Reading a nanobody interface on TusB

The surface this nanobody covers on TusB, a sulfur transfer complex subunit from Pasteurellaceae, takes in short stretches of strand, the loops beside them and parts of the neighbouring helices. Every structure here is computed, and every verdict on binding comes from those models rather than from measurement.

Target sequence: MLYTFSQAVYDKNELNRYFQYMNEDDAVVLWQDGVLLAIKETDLLAESKAPIYVLDTDVQARGLVDLINDNWLISSDDLTELTNEVTPQFAL

Starting nanobody: QVQLVESGGGVVQTGDSLMLSCTVSGHISPRRVIGWFRQTPRKQREFVAAIPVLSGRTIYGNSVKGRFTVSRDNAKNMVYLRMNSLKPEDTAVYFCAVAAKANGPEVTEEFVLYWGQGTQVTVSS

In silico complex, binder last:
């Protein structure tokens, strides 16, 4: 399953439950305001079973390039490839 | 099922360059990270370098940053490690690995799904 997070703030208990049930065959995309989770939830994301991806254009637009792990960044073309490979999508 | 076969190891002198190759057999999801670890007899396996399949944004361990380059040839299913300015401290068995993810500035061994058999690199004084 592809989990897409678009918001800067989520209920912590719900967020923890989503990450608890993920595995290495799932994937996480942080985009729009959701890129802020890469700063606010560092420990949760570092421990995630699923790989973490952050849309580079949304990071750049918010001036966050120096605060987010570069190896998590993906382009819009990468995001398109990911959505084709990881199904279904769960938009949050 | 994924199989990894390393090649290109050998004995070289301090200051030399060497290129390791890893042949990757089987399907690799774009979610995976392919990279290199190294092992000396007295230490835990050390992360060397990796390349995420999807983004290509290479990751380097601090001890090799600026000296080593990881790259991938998707058409040939090959991953390379070019090692420049080799030091005796670089002497190790080098392993190709496929990991489920990178967990920040490096790949930790706990996320590795598949290991190669290893190739020996020896750097003489």
């Amino acid at each position: 399953m592809l989990y897409t997070f678009s918001q800067a703030v989520y209920d912590k208990n719900e967020l923890n439950r989503y990450f608890q049930y993920m595995n290495e065959d799932d994937a996480v995309v942080l985009w729009q305001d959701g890129v802020l989770l890469a700063i606010k939830e560092t420990d949760l994301l570092a421990e995630s079973k699923a790989p973490i991806y952050v849309l580079d254009t949304d990071v750049q637009a918010r001036g966050l390039v120096d605060l987010i792990n570069d190896n998590w960044l993906i382009s819009s073309d990468d995001l398109t490839e990911l959505t084709n490979e990881v199904t279904p999508q769960f938009a949050l | 099922q994924v199989q990894l076969v390393e090649s290109g190891g050998g004995v070289v002198q301090t200051g030399d360059s060497l290129m390791l190759s890893c042949t990757v057999s089987g399907h690799i999801s774009p979610r995976r990270v392919i990279g290199w670890f190294r092992q000396t007899p007295r230490k835990q396996r050390e992360f060397v370098a990796a390349i995420p399949v999807l983004s290509g944004r290479t990751i380097y361990g601090n001890s090799v940053k600026g000296r080593f380059t990881v790259s991938r040839d998707n058409a040939k299913n090959m991953v390379y490690l070019r090692m420049n300015s080799l030091k005796p401290e670089d002497t190790a068995v080098y392993f190709c690995a496929v990991a489920a993810k990178a967990n920040g500035p490096e790949v930790t061994e706990e996320f590795v799904l598949y290991w190669g058999q290893g190739t020996q690199v020896t750097v003489s004084s």

Residues are numbered sequentially along each chain, not by an antibody scheme. Substitutions are always in the binder. Each design is compared with the parent sequence, the best so far, and since substitutions come in groups, their individual effects can only be inferred.

1. Is R32→Y + A100→P likely to harm binding? In CDR1, R32 forms a salt bridge with target D25 and hydrogen-bonds to the target's E24 backbone; A100 in CDR3 grazes target E24 and P51. Prediction: yes, likely harmful. Neither new residue holds a steady contact, and losing the charge pair probably outweighs the contacts gained elsewhere in CDR1.

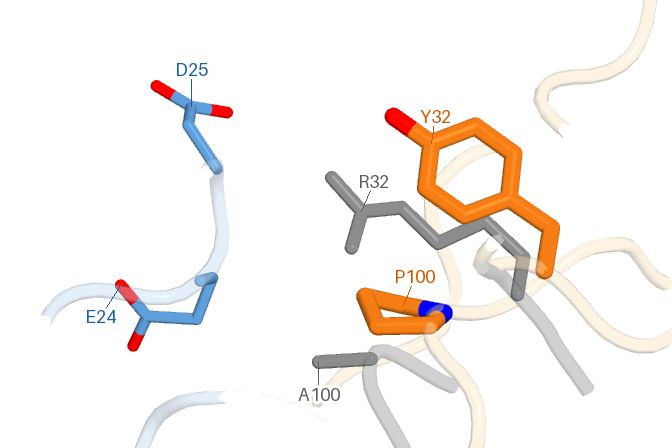
R32→Y + A100→P near target E24 and D25, with old side chains gray, new ones orange and target residues blue. Throughout, dashed lines are the polar contacts of just the one model drawn; the description keeps to bonds found in a majority of the models.

2. Before P52→K + L113→A goes on an order sheet, is it expected to hurt binding? P52 in CDR2 only brushes target N71, and L113 in CDR3 has no lasting contact. Prediction: no, it helps, and this becomes the parent sequence. K52 lies against target N71 and hydrogen-bonds to its backbone, while A113 makes no steady contact. Lysine probably supplies the reach and donor group that proline lacks.

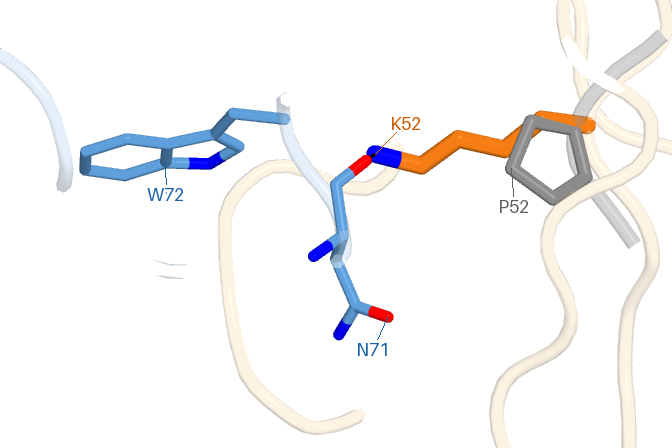
P52→K with target N71 and W72.

3. Does the R31→Q + K52→V variant bind less well than the parent sequence in the model? R31 in CDR1 hydrogen-bonds to the target's D25 backbone and rests on target D25, A27, P51 and V86; K52 holds target N71. Prediction: yes, less well. Q31 keeps the hydrogen bond and adds a backbone bond to target Y53, but packs only against P51. V52 loses the N71 bond, and binder N103 loses contacts too. Both replacements may be too short.

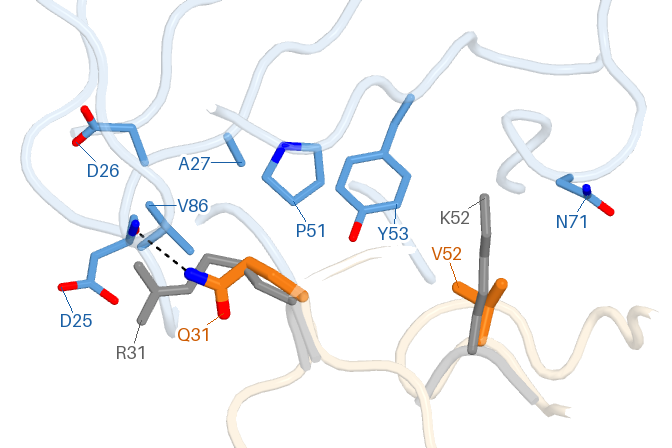
R31→Q + K52→V with target D25, A27, P51, Y53, N71 and V86.

4. Is I28→V + K101→R + A102→G likely to be harmful? K101 in CDR3 hydrogen-bonds to the target's S48 backbone and lies along target K49 and P51; I28 (CDR1) and A102 (CDR3) have no steady contacts. Prediction: no, likely beneficial, and all three are carried forward. Only R101 gains a contact, a hydrogen bond to the target's K49 backbone. Its branched tip plausibly bridges neighbouring carbonyls better than lysine can.

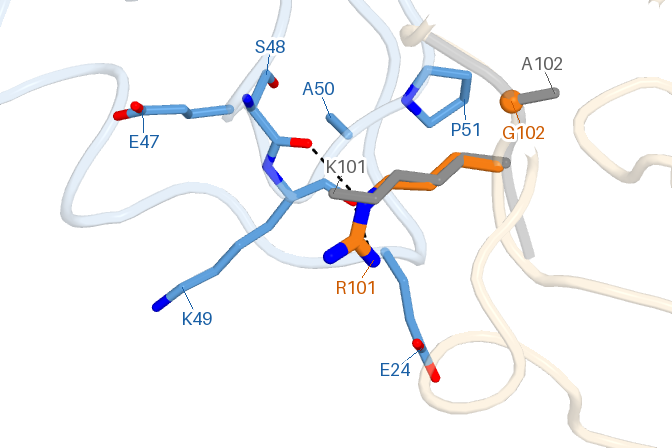
K101→R + A102→G beside target S48, K49, A50 and P51.

5. Would ordering R57→N + R101→Y + N103→F mean accepting weaker predicted binding? R57 in CDR2 pairs with target D70, and R101 grips the target's S48–K49 backbone. N103 in CDR3 nestles against target A46, P51 and I52, hydrogen-bonding to the target backbone at S48, A50 and I52. Prediction: yes, binding suffers badly. No reliable complex emerges, possibly because several polar anchors go at once.

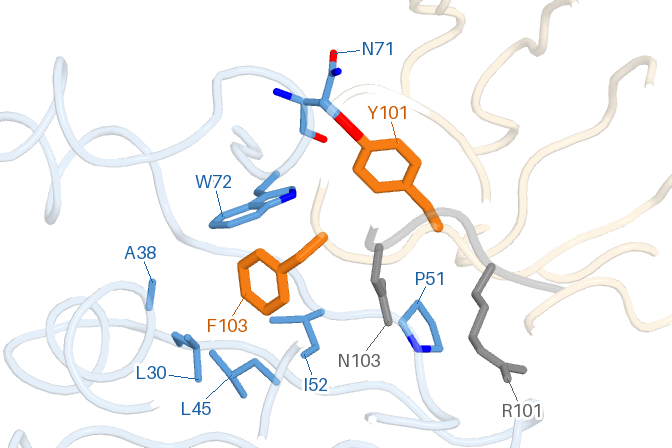
N103→F + R101→Y with target L45, P51, I52, N71 and W72.

6. Is R31→D + S55→A + R57→L modelled to bind less well than the parent sequence? R31 lies against target D25, R57 pairs with target D70, and S55 in CDR2 skims target L73, I74 and D78. Prediction: yes, far less well. The binder's placement becomes uncertain. Putting an acid beside D25 and removing D70's partner are both plausible causes.

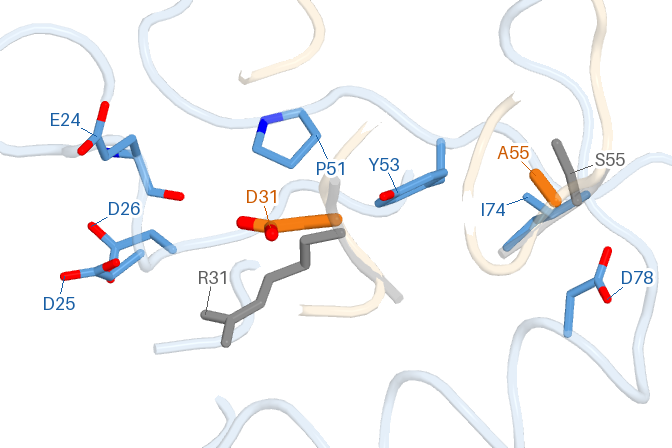
R31→D + S55→A, laid onto the parent's pose, near target D25, P51, Y53, I74 and D78.

7. Is P30→H + R101→I likely to damage binding? P30 in CDR1 rests on target E85, and R101 hydrogen-bonds to the target's S48–K49 backbone. Prediction: yes, likely harmful. H30 adds hydrogen bonds to target E85, and I101 packs against target E24, K49, A50 and P51. Isoleucine's side chain cannot donate hydrogen bonds, however, and that loss probably outweighs the gains.

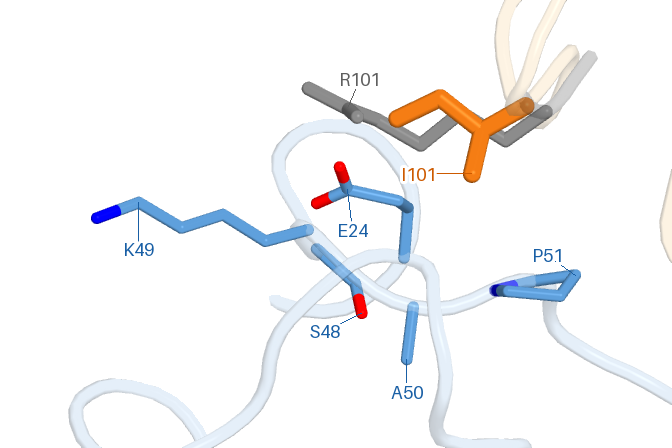
R101→I with target E24, S48, K49, A50 and P51.

8. Before L54→E + R101→K is ordered, should we expect binding to suffer? L54 in CDR2 sits among target Y53, D78, E81 and L82; R101 holds the target's S48–K49 backbone. Prediction: yes, severely. The model finds no trustworthy arrangement. Earlier designs dock with K101, so suspicion falls on glutamate entering a partly hydrophobic site lined with acids.

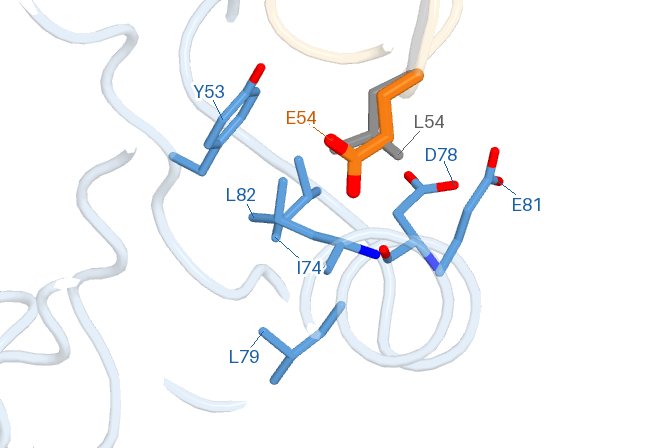
L54→E, laid onto the parent's pose, among target Y53, D78, E81 and L82.

9. Does H27→Y + R31→W leave a weaker modelled binder than the parent sequence? H27 in CDR1 is in faint contact with target E85, while R31 spans target D25, A27, P51 and V86. Prediction: yes, much weaker. No dependable complex is found. A rigid, uncharged tryptophan may fit poorly where the slender arginine lies.

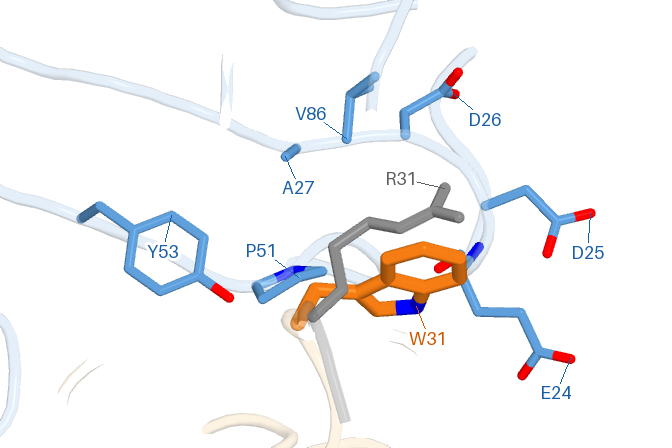
R31→W, laid onto the parent's pose, near target D25, A27, P51 and V86.

10. Is P30→V + R57→K likely to impair binding? P30 touches target E85; R57 forms a salt bridge with target D70 and leans on target N71 and L73. Prediction: no, likely beneficial, and the parent sequence takes both. K57 keeps the salt bridge, though it leaves L73. V30 packs against target E81, L82 and E85, and its backbone hydrogen-bonds to E85. Valine's wider contact and free backbone NH, which proline lacks, may explain the gain.

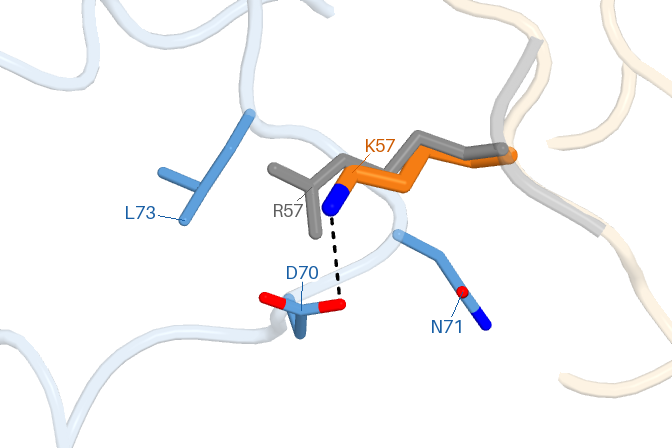
R57→K with target D70, N71 and L73.

11. With S55→N + K57→N + I59→Y on an order sheet, would we expect binding to be hurt? K57 pairs with target D70. Its CDR2 neighbours touch lightly, S55 at target L73, I74 and D78, and I59 at target N71. Prediction: yes, binding suffers greatly. Both asparagines hydrogen-bond to the target's L73 backbone and Y59 packs against target N71. These neutral contacts apparently cannot replace the D70 salt bridge, and binder V30 also loses its bond to target E85.

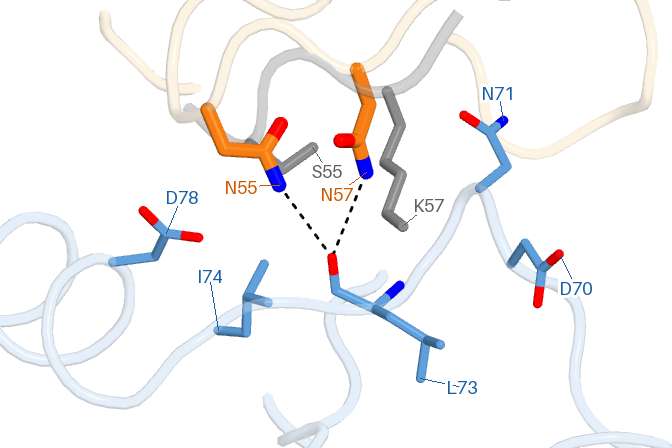
K57→N + S55→N with target D70, N71, L73, I74 and D78.

12. Does the S29→P + R31→K + R32→Y variant bind less well than the parent sequence in the model? In CDR1, S29 hydrogen-bonds to target E85, R31 to the target's D25 backbone, and R32 pairs with D25. Prediction: yes, far less well. K31 keeps much of the packing but shifts its side-chain bond to the target's E24 backbone. P29 hardly meets E85 and Y32 finds no steady partner, so lost polar contacts are the likely cost.

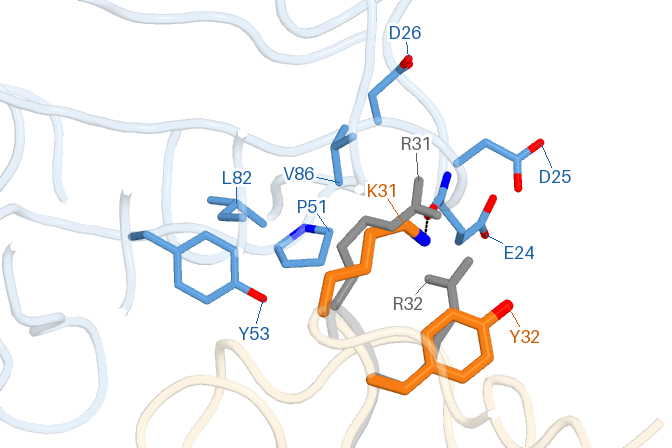
R31→K + R32→Y with target E24, D25, P51, Y53 and V86.

13. Is L54→T + N103→T likely to be harmful? L54 packs between target Y53 and the helix bearing L82, and N103 bonds to the target backbone at S48, A50 and I52. Prediction: yes, likely very harmful. The binding position is no longer well defined. Threonine may be too small for the first site, and it lacks the amide that serves the second.

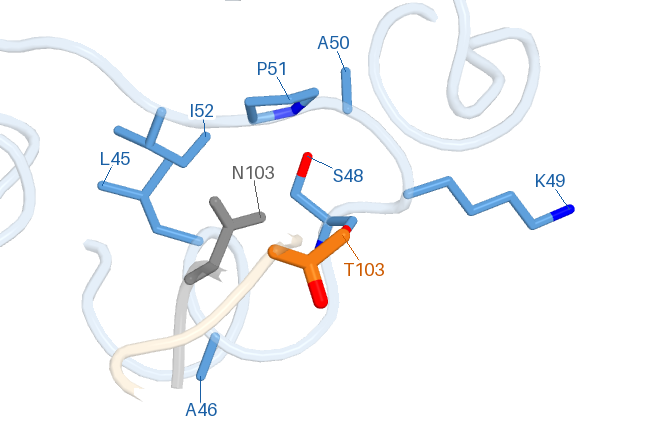
N103→T with target A46, S48, A50, P51 and I52.

14. Before R32→I + K57→A + R101→Y is ordered, is it expected to hurt binding? R32 and K57 pair with target D25 and D70 respectively, and R101 bonds to the target's S48–K49 backbone. Prediction: yes, heavily. I32 has no lasting contact, A57 just grazes target N71, and Y101 lies on target S48, K49 and P51 without hydrogen bonds. Packing alone seems a poor exchange for these charged anchors.

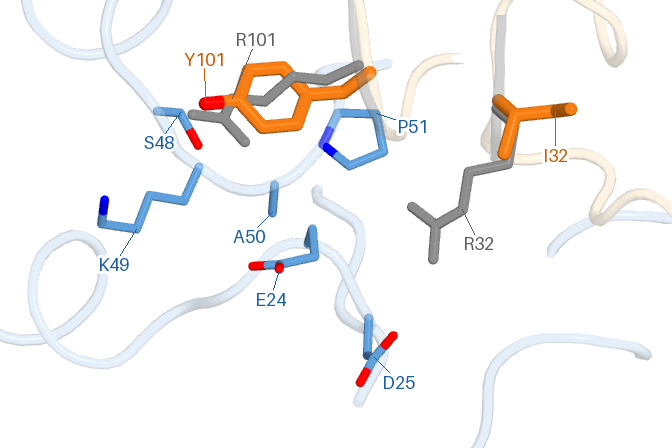
R101→Y + R32→I with target E24, D25, S48, K49 and P51.

15. Is S29→R + L54→M modelled to bind less well than the parent sequence? S29 hydrogen-bonds to target E85, and L54 touches target Y53, D78, E81 and L82. Prediction: yes, much less well. M54 trades target E81 for I74. R29 leaves E85 for a salt bridge with target D25, while binder R32 loses its hold on target E24 and D25. The new arginine seems to displace an existing anchor instead of adding one.

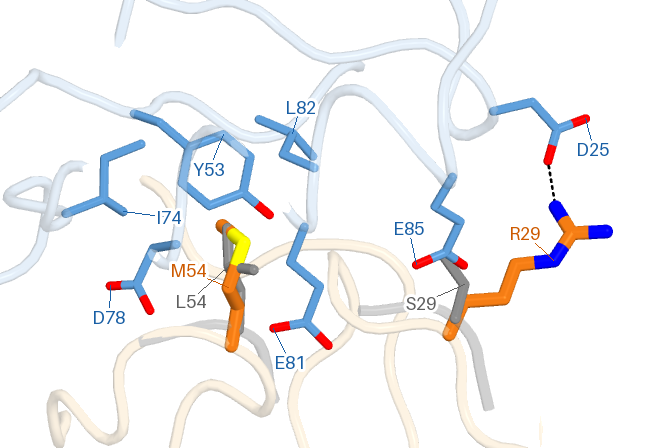
L54→M + S29→R with target D25, Y53, I74, D78, E81, L82 and E85.

16. Is L54→I + R101→K likely to weaken binding? L54 fills the site beside target Y53 and L82; R101 bonds to the target backbone at S48 and K49. Prediction: yes, likely harmful. I54 keeps leucine's partners, but K101 lets go of target K49, and binder V30 and N103 each lose a hydrogen bond. This fits a preference for arginine at 101, though isoleucine's shape may also contribute.

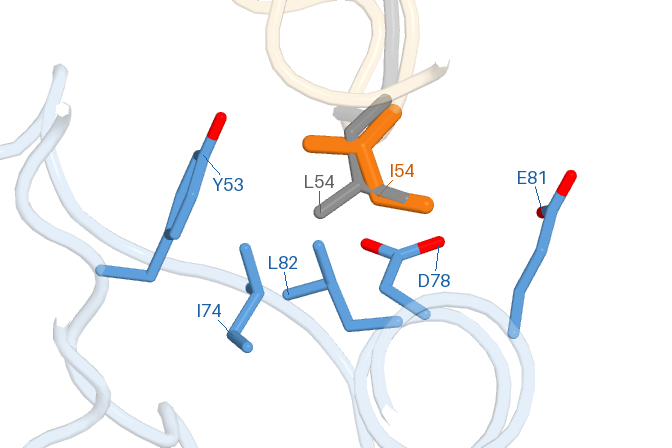
L54→I among target Y53, D78, E81 and L82.

17. Would ordering V30→Y + L54→V + N103→M mean accepting weaker predicted binding? V30 and L54 both rest on target E81 and L82, and N103 bonds to the target backbone at S48, A50 and I52. Prediction: yes, far weaker. The model cannot place the binder with confidence. Crowding at 30, a gap at 54 and the missing amide at 103 could each be responsible.

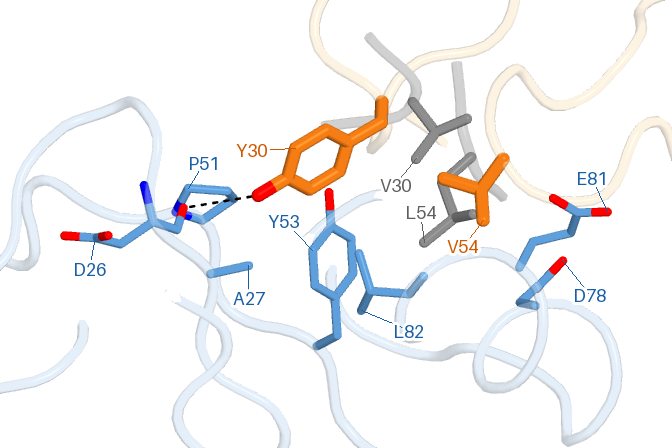
V30→Y + L54→V near target P51, Y53, D78, E81 and L82.

The best overall is design 10, which carries I28→V + P30→V + P52→K + R57→K + K101→R + A102→G + L113→A. It is predicted to bind far better than the starting nanobody, with a confidently modelled interface.

Final nanobody: QVQLVESGGGVVQTGDSLMLSCTVSGHVSVRRVIGWFRQTPRKQREFVAAIKVLSGKTIYGNSVKGRFTVSRDNAKNMVYLRMNSLKPEDTAVYFCAVAARGNGPEVTEEFVAYWGQGTQVTVSS

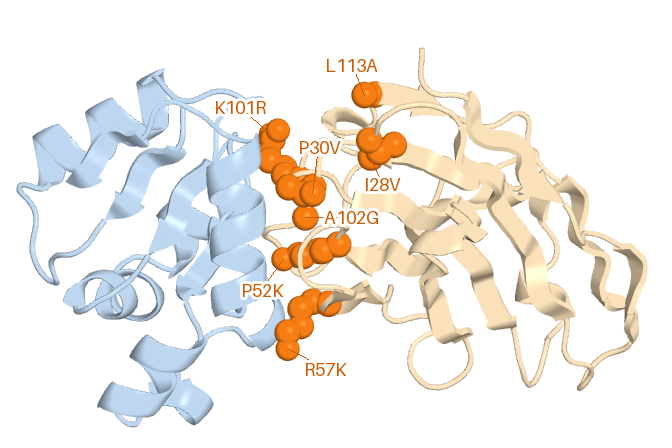
The final complex, with the target pale blue, the binder pale orange and side chains that differ from the start as orange spheres.

The predictions favor a binder that pairs positive charges with this target's acids and offers hydrogen-bond donors to its exposed backbone. That means arginines at binder 31 and 32 for the target's E24–D25 loop, lysine at 52 for the target's N71 backbone, and a basic residue at 57 for target D70. The target's S48–I52 stretch is best served by arginine at 101 and asparagine at 103. Along the target helix bearing E81, L82 and E85, the models favor serine at binder 29, a compact valine at 30 and leucine at 54.

They disfavor replacing these polar anchors with aromatic or aliphatic side chains, placing acids at binder 31 or 54, and adding an arginine at 29 that competes with binder R32. Because no substitution is tested alone, each preference remains an inference from combined changes.